User: The target is D,D-heptose 1,7-bisphosphate phosphatase from Thermanaerovibrio.

Target sequence: MPSRAVLLDRDGVIMRDLGYVGDPAQVELLPLVPRALGLLRDAGFLLVVVTNQSGIGRGLFSAEAHEAVRRRMEELLAAHGVRLDGYYHCPHAPWEGCQCRKPNGGMALKAAEELHIDLGSSWVVGDKMSDLGLAIRVGSRGILVGEGACPVDGFPAAPDLMGAARIILDIEGLSS

Starting minibinder: SMEKERKKYIRKGKKGLKKAKKYLKKVKKEGASKEKIKGAKEVIKILKIYLKLLKQPLTGSQLRFIIMALEDYIR

Computed backbone of the complex, before any changes:
Amino acid sequence: MPSRAVLLDRDGVIMRDLGYVGDPAQVELLPLVPRALGLLRDAGFLLVVVTNQSGIGRGLFSAEAHEAVRRRMEELLAAHGVRLDGYYHCPHAPWEGCQCRKPNGGMALKAAEELHIDLGSSWVVGDKMSDLGLAIRVGSRGILVGEGACPVDGFPAAPDLMGAARIILDIEGLSS
Amino acid sequence: SMEKERKKYIRKGKKGLKKAKKYLKKVKKEGASKEKIKGAKEVIKILKIYLKLLKQPLTGSQLRFIIMALEDYIR
Repeated sequence: MPSRAVLLDRDGVIMRDLGYVGDPAQVELLPLVPRALGLLRDAGFLLVVVTNQSGIGRGLFSAEAHEAVRRRMEELLAAHGVRLDGYYHCPHAPWEGCQCRKPNGGMALKAAEELHIDLGSSWVVGDKMSDLGLAIRVGSRGILVGEGACPVDGFPAAPDLMGAARIILDIEGLSS
Repeated sequence: SMEKERKKYIRKGKKGLKKAKKYLKKVKKEGASKEKIKGAKEVIKILKIYLKLLKQPLTGSQLRFIIMALEDYIR
């Protein structure tokens, strides 16, 4: 029985994007994120992070430092009653030409296999072109988020994850 | 300005291309798999295309699109 998911970028969607975050003390959830995630979960979506973490491959922070950042983010979400169903990251530098770095589909395909996700009925939410590219690559729908985000090539846009959650629920007929 | 932004990203793209070429040379020397070598070559090809596009006459929206796409290969 395949599930629907929201595939979420981490930086700039769930937590503040300070550039190559490698220190758990820097983790700050964006406003309304736990509430937005709760709405999506209550609507029946799996919550799955798919994130490019080139800081590892660039040597800017270790894999262990990244795990500490992930753990801190999960602690903050849990304090608001929210858990992720999956967390997938690409550790490669952009020049490595791997299959997991977005817009390539490797992380999403692995999540779909491991968590039994129907990507065709799922959504990708991110703040970069690589997130929209991922959505196209794997046949999911996509939403661009960010302050000043505008619709691109038929993809809706919202200022933040809460706005994206409302659009998803509206389109899926789950808000009315 | 558009010209200032264009020059900035040509510089960033050239840095990215240099790193990609250095990486390809490294993994060939190490005897990496055919798949890894193919991936590294593809990144170089894509970076060269975007650098060529940045040298063409561009509208503001075209420039922003190319910059956003290039960011995925240099950030």

Model: All structures and binding changes here are computed, and none is confirmed by measurement.

User: Assess whether Tyr50Leu/Arg64Lys/Ala69Thr is likely to gain or lose affinity for the target.

Model: Likely to gain affinity, so it becomes the incumbent, the design to beat. Binder position 50, in helix 2, and position 64, in helix 3, make no lasting target contact before or after. Ala69 grazes the target's Met129, and Thr69 does not. These contacts don't explain the gain.

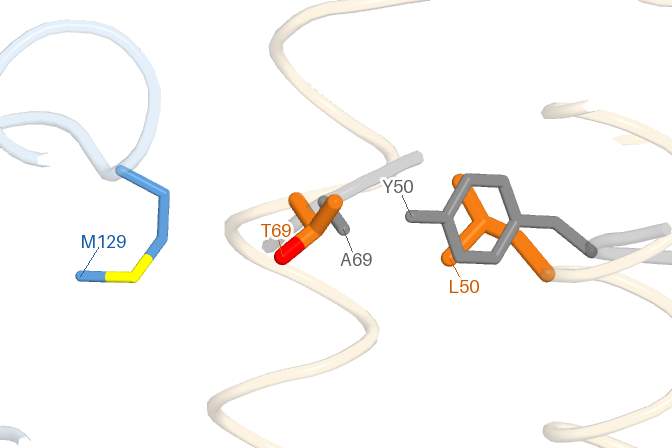
Ala69Thr and Tyr50Leu with target Met129, showing old side chains in gray, new ones in orange and target residues in blue. Only one of the repeated predictions is pictured each time, with dashes for its possible hydrogen bonds; some don't hold up in repeat predictions, and the text doesn't count them.

User: If we make Gly39Leu/Thr69Ala/Arg75Glu, do we lose affinity?

Model: Yes, predicted affinity falls sharply, and no reliable bound arrangement emerges. In the incumbent, Gly39 of helix 2 brushes the target's Glu96 and Gly97, while the terminal Arg75 forms a salt bridge with target Asp17. Leucine may crowd the first spot and glutamate may repel Asp17, but their effects can't be separated from the reversion at 69.

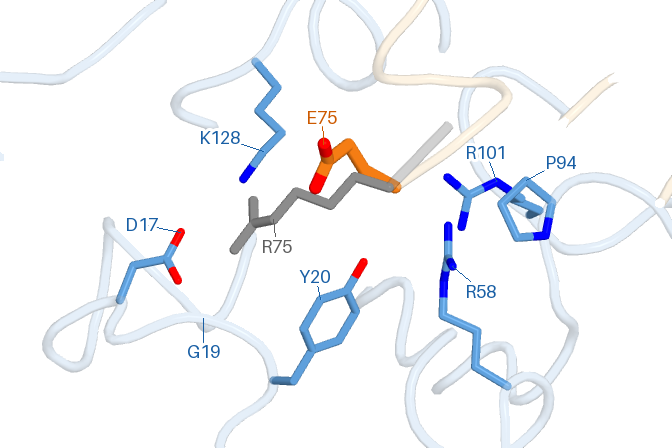
Arg75Glu with target Asp17, Arg58 and Lys128.

User: Is binding diminished in Ala40Tyr/Ile74Phe/Arg75Tyr?

Model: Yes, it is predicted to be diminished, and the binder sits differently. Where Ala40 only skims the target, Tyr40 lies against its Trp95 and hydrogen-bonds to its Arg58 backbone. The backbone at binder position 74 switches from Arg58 to target Tyr20, and Tyr75 rests on target Lys128 without the salt bridge. The added bulk may force a less favorable fit.

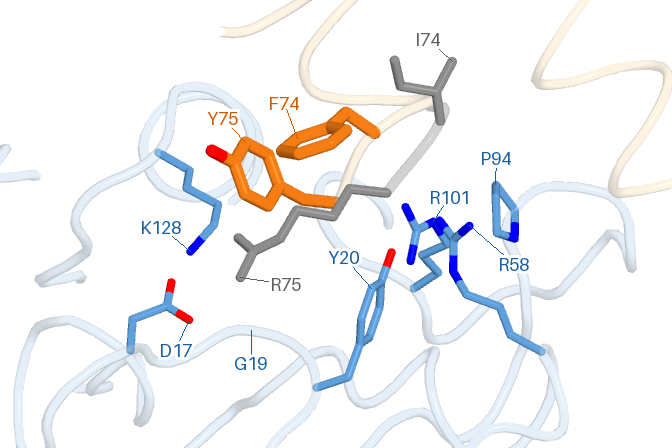
Arg75Tyr and Ile74Phe with target Tyr20, Arg58 and Lys128.

User: Characterise the binding outcome of Gly39Asn/Ala40Leu/Asp72Tyr.

Model: Severely impaired binding is predicted, with no trustworthy placement. Asp72, in helix 3, hydrogen-bonds to both the side chain and backbone of target Ser130, and through its own backbone to target Arg101. Tyrosine probably fits that polar niche poorly, though enlarging binder positions 39 and 40 could also hurt.

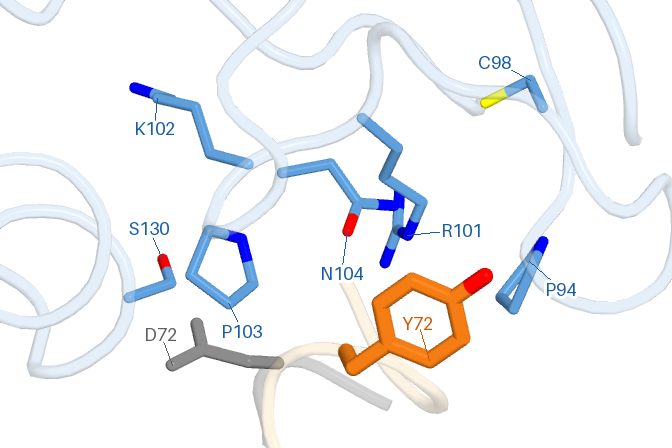
Asp72Tyr with target Arg101, Pro103 and Ser130.

User: Is Tyr23Arg/Ala40Gly/Ile74Val likely to gain or lose affinity?

Model: Likely to lose a great deal, and the model cannot dock it convincingly. Tyr23, in helix 1, normally lies against the target's Trp95 and Glu96. Arginine gives up that aromatic ring, glycine may loosen helix 2, and valine trims the residue whose backbone bonds to target Arg58. Any of these could contribute.

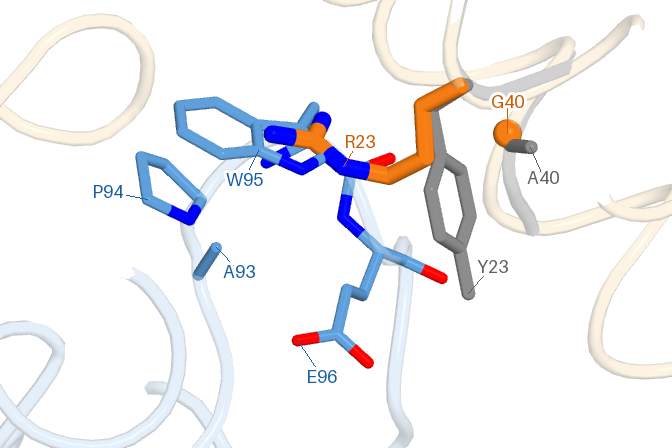
Tyr23Arg and Ala40Gly, laid onto the earlier design's pose, with target Trp95 and Glu96.

User: If we make Ala20Val/Ile74Met/Arg75Tyr, do we lose affinity?

Model: Yes, a steep fall is expected, again without a credible complex. The binder's Ala20 just reaches target Trp95, so branched valine may lack room. The swaps at 74 and 75 also alter the end that bonds to target Arg58, Ser54 and Asp17, leaving the cause open.

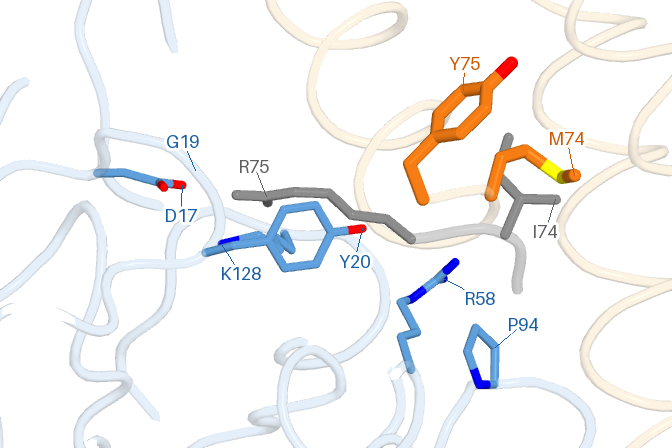
Arg75Tyr and Ile74Met with target Asp17, Tyr20 and Arg58.

User: Is binding diminished in Phe65Trp/Asp72Pro/Ile74Gln?

Model: Yes, greatly, by prediction, and its position on the target is uncertain. Phe65, in helix 3, rests on target Met129, and tryptophan needs more space. Proline lacks Asp72's carboxylate for bonding to target Ser130 and tends to break helices, while glutamine makes position 74 polar. Proline is a plausible culprit, but isn't tested alone.

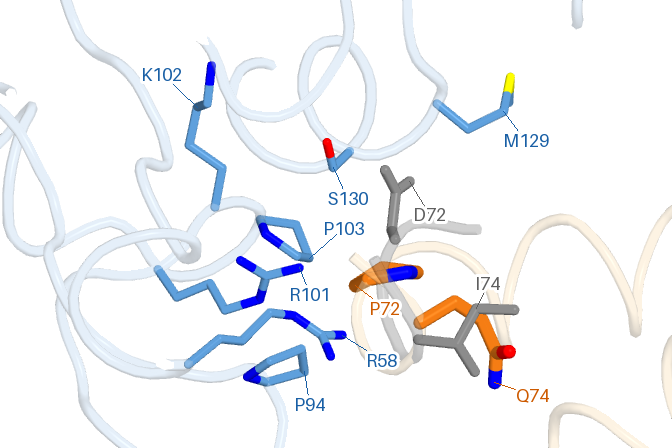
Asp72Pro and Ile74Gln with target Arg58, Arg101 and Ser130.

User: Characterise the binding outcome of Arg75Tyr alone.

Model: Essentially unchanged binding is predicted, and the incumbent stays. Tyr75 loses the salt bridge to target Asp17, but also removes a positive charge near target Lys128. Its backbone keeps the bond to target Ser54 and adds one to Tyr20. The salt bridge therefore looks dispensable, and this swap alone seems not to explain the earlier losses.

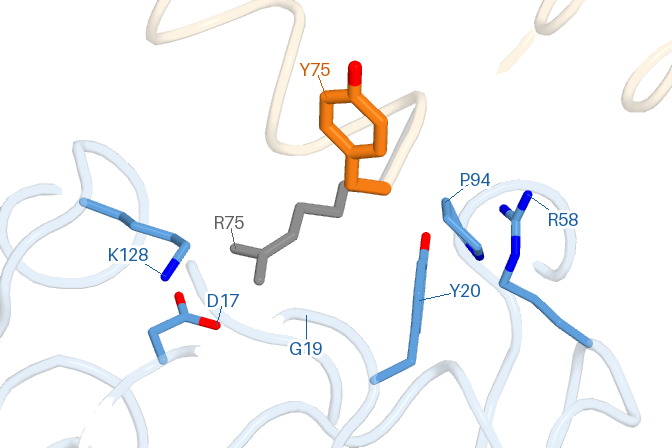
Arg75Tyr with target Asp17, Tyr20 and Lys128.

User: Assess whether Phe65Ile is likely to gain or lose affinity.

Model: Likely to gain affinity, making it the new incumbent. Phenylalanine presses against target Met129, whereas isoleucine only grazes it. Less contact is no obvious reason for a gain, though a smaller hydrophobic side chain may let helix 3 settle more comfortably.

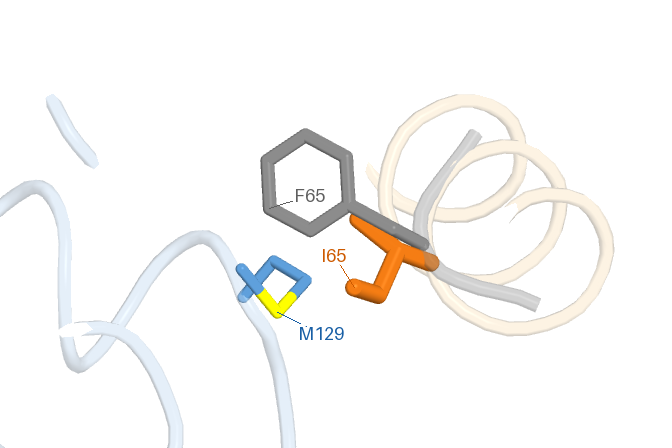
Phe65Ile with target Met129.

User: If we make Asp72Glu/Tyr73Glu/Arg75Leu, do we lose affinity?

Model: Yes, computed affinity drops heavily, and no dependable binding mode appears. Glutamate keeps Asp72's charge but may overshoot target Ser130. Tyr73 lightly touches the target's Pro94, Arg101 and Pro103, and an acid may suit those prolines poorly. Leucine also replaces Arg75, which in this incumbent bonds to target Ser54 but no longer to Asp17. No swap can be singled out.

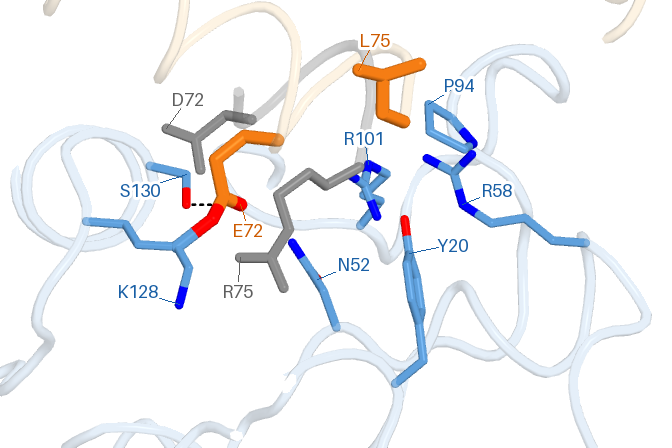
Asp72Glu and Arg75Leu with target Arg101, Lys128 and Ser130.

User: Is binding diminished in Ile67Ala?

Model: No, it is predicted to be about the same, and the incumbent keeps Ile67. Neither side chain at this helix 3 position has a persistent target contact, which fits the neutral result.

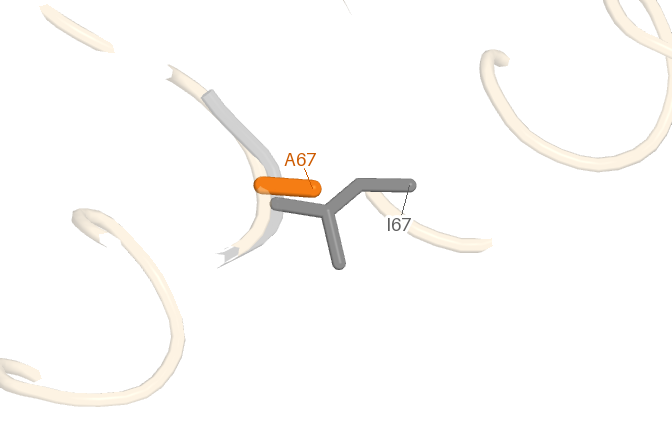
Ile67Ala, with no target residue near enough to draw.

User: Characterise the binding outcome of Ser61His.

Model: Impaired binding is predicted. Neither serine nor histidine engages the target, so contacts offer no explanation. A small polar residue may better suit this early part of helix 3.

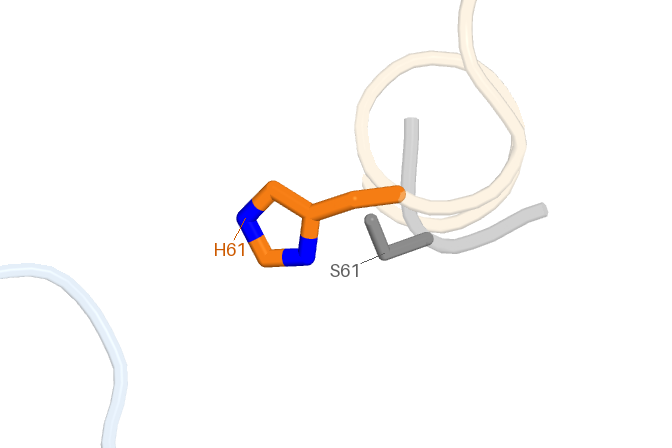
Ser61His, with no target residue within drawing range.

User: Is Leu53Ile/Glu71Ala/Arg75Tyr likely to gain or lose affinity?

Model: Likely to gain, and it takes over as incumbent. Binder position 53, in helix 2, stays clear of the target. Ala71 drops Glu71's faint contact with target Arg101. Tyr75 keeps the backbone bond to target Ser54 and removes the like charge near Lys128. That relief may help, but Arg75Tyr alone is neutral in the earlier design, so the credit belongs to the set.

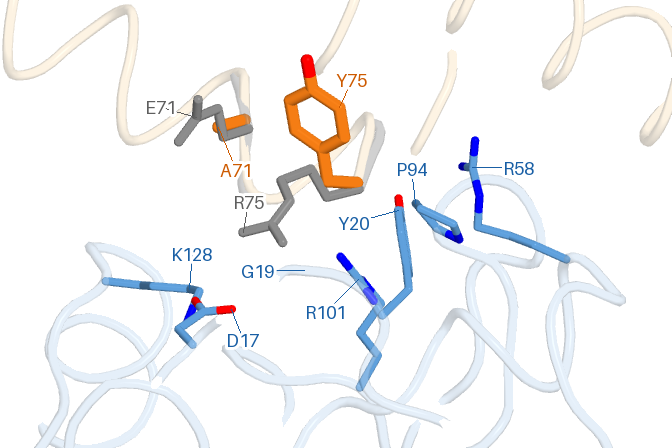
Arg75Tyr and Glu71Ala with target Arg101 and Lys128.

User: If we make Leu24Tyr/Gly60Ala/Ser61His, do we lose affinity?

Model: Yes, modelled affinity falls a long way. None of these binder positions holds a target contact before or after. Ser61His is already unfavorable alone, and larger residues at 24, in helix 1, and 60, in helix 3, may further strain the binder's fold.

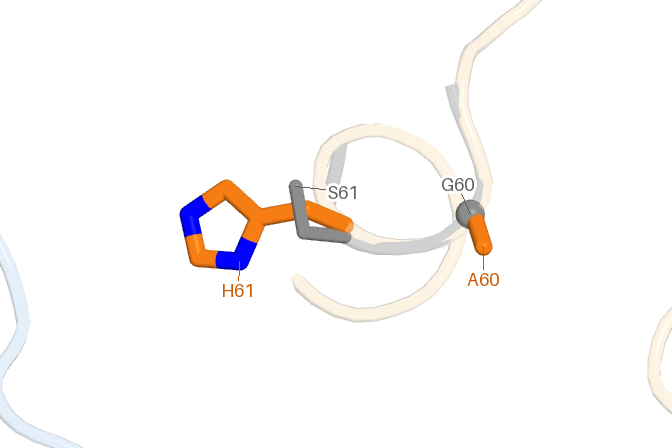
Ser61His and Gly60Ala, with no target residue close enough to show.

User: Is binding diminished in Tyr23Phe/Ala40Ser/Asp72Glu?

Model: Yes, a large loss is predicted. Phe23 still lies against the target's Trp95 and Glu96, and Ser40 skims the same patch as Ala40. Glu72 retains the bonds to target Arg101 and the Ser130 side chain, but loses those to the backbone of Met129 and Ser130 and leans on Lys128. This suggests aspartate's shorter reach matters, although the other swaps may contribute.

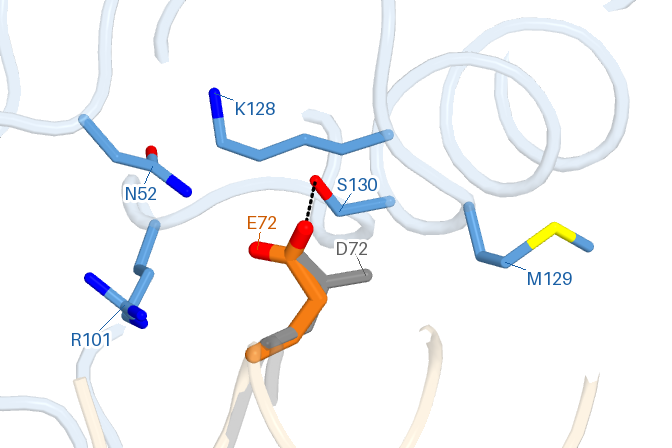
Asp72Glu with target Lys128, Met129 and Ser130.

User: Characterise the binding outcome of Ile67Ala on the present incumbent.

Model: Impaired binding is predicted this time. Position 67 still makes no lasting target contact with either residue. Perhaps isoleucine's support within the binder matters more once Leu53Ile/Glu71Ala/Arg75Tyr is present, so a swap tolerated in one design need not be in another.

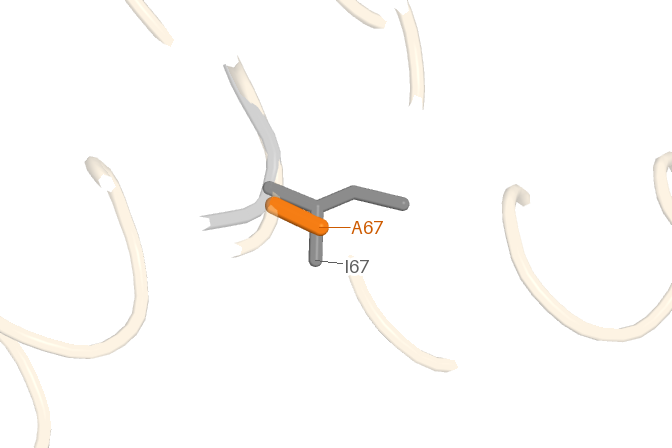
Ile67Ala, with no target residue nearby to display.

User: Which design is best overall, and what does this target want from a binder?

Model: The best carries Tyr50Leu/Leu53Ile/Arg64Lys/Phe65Ile/Ala69Thr/Glu71Ala/Arg75Tyr. It is predicted to bind far better than the starting design, with a confidently modelled interface.

Final sequence: SMEKERKKYIRKGKKGLKKAKKYLKKVKKEGASKEKIKGAKEVIKILKILLKILKQPLTGSQLKIIIMTLADYIY

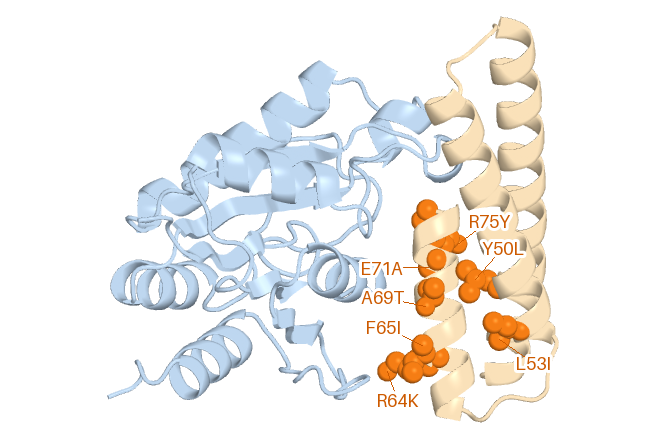
The final complex, with the target pale blue, the binder pale orange and side chains that differ from the start as orange spheres.

The predictions favor covering target Trp95 with the binder's Tyr23, Val43 and Lys19, although that lysine sits near the like-charged target Arg58. Small residues at binder positions 20, 39 and 40 appear to suit this patch.

On helix 3, they favor hydrophobic Met68 against target Met129, isoleucine over phenylalanine at 65, and the short acid Asp72 bonding to target Ser130, the Met129 backbone and, through its own backbone, Arg101. At the binder's end, the backbones of Ile74 and Tyr75 bond to target Arg58 and Ser54 respectively, and no salt bridge seems necessary.

Every design replacing Asp72 or Ile74, or enlarging 20, 39 or 40, is predicted to lose affinity, though always with other swaps present. The predictions also disfavor histidine at 61 and, in the final design, alanine at 67, so residues away from the target deserve care too.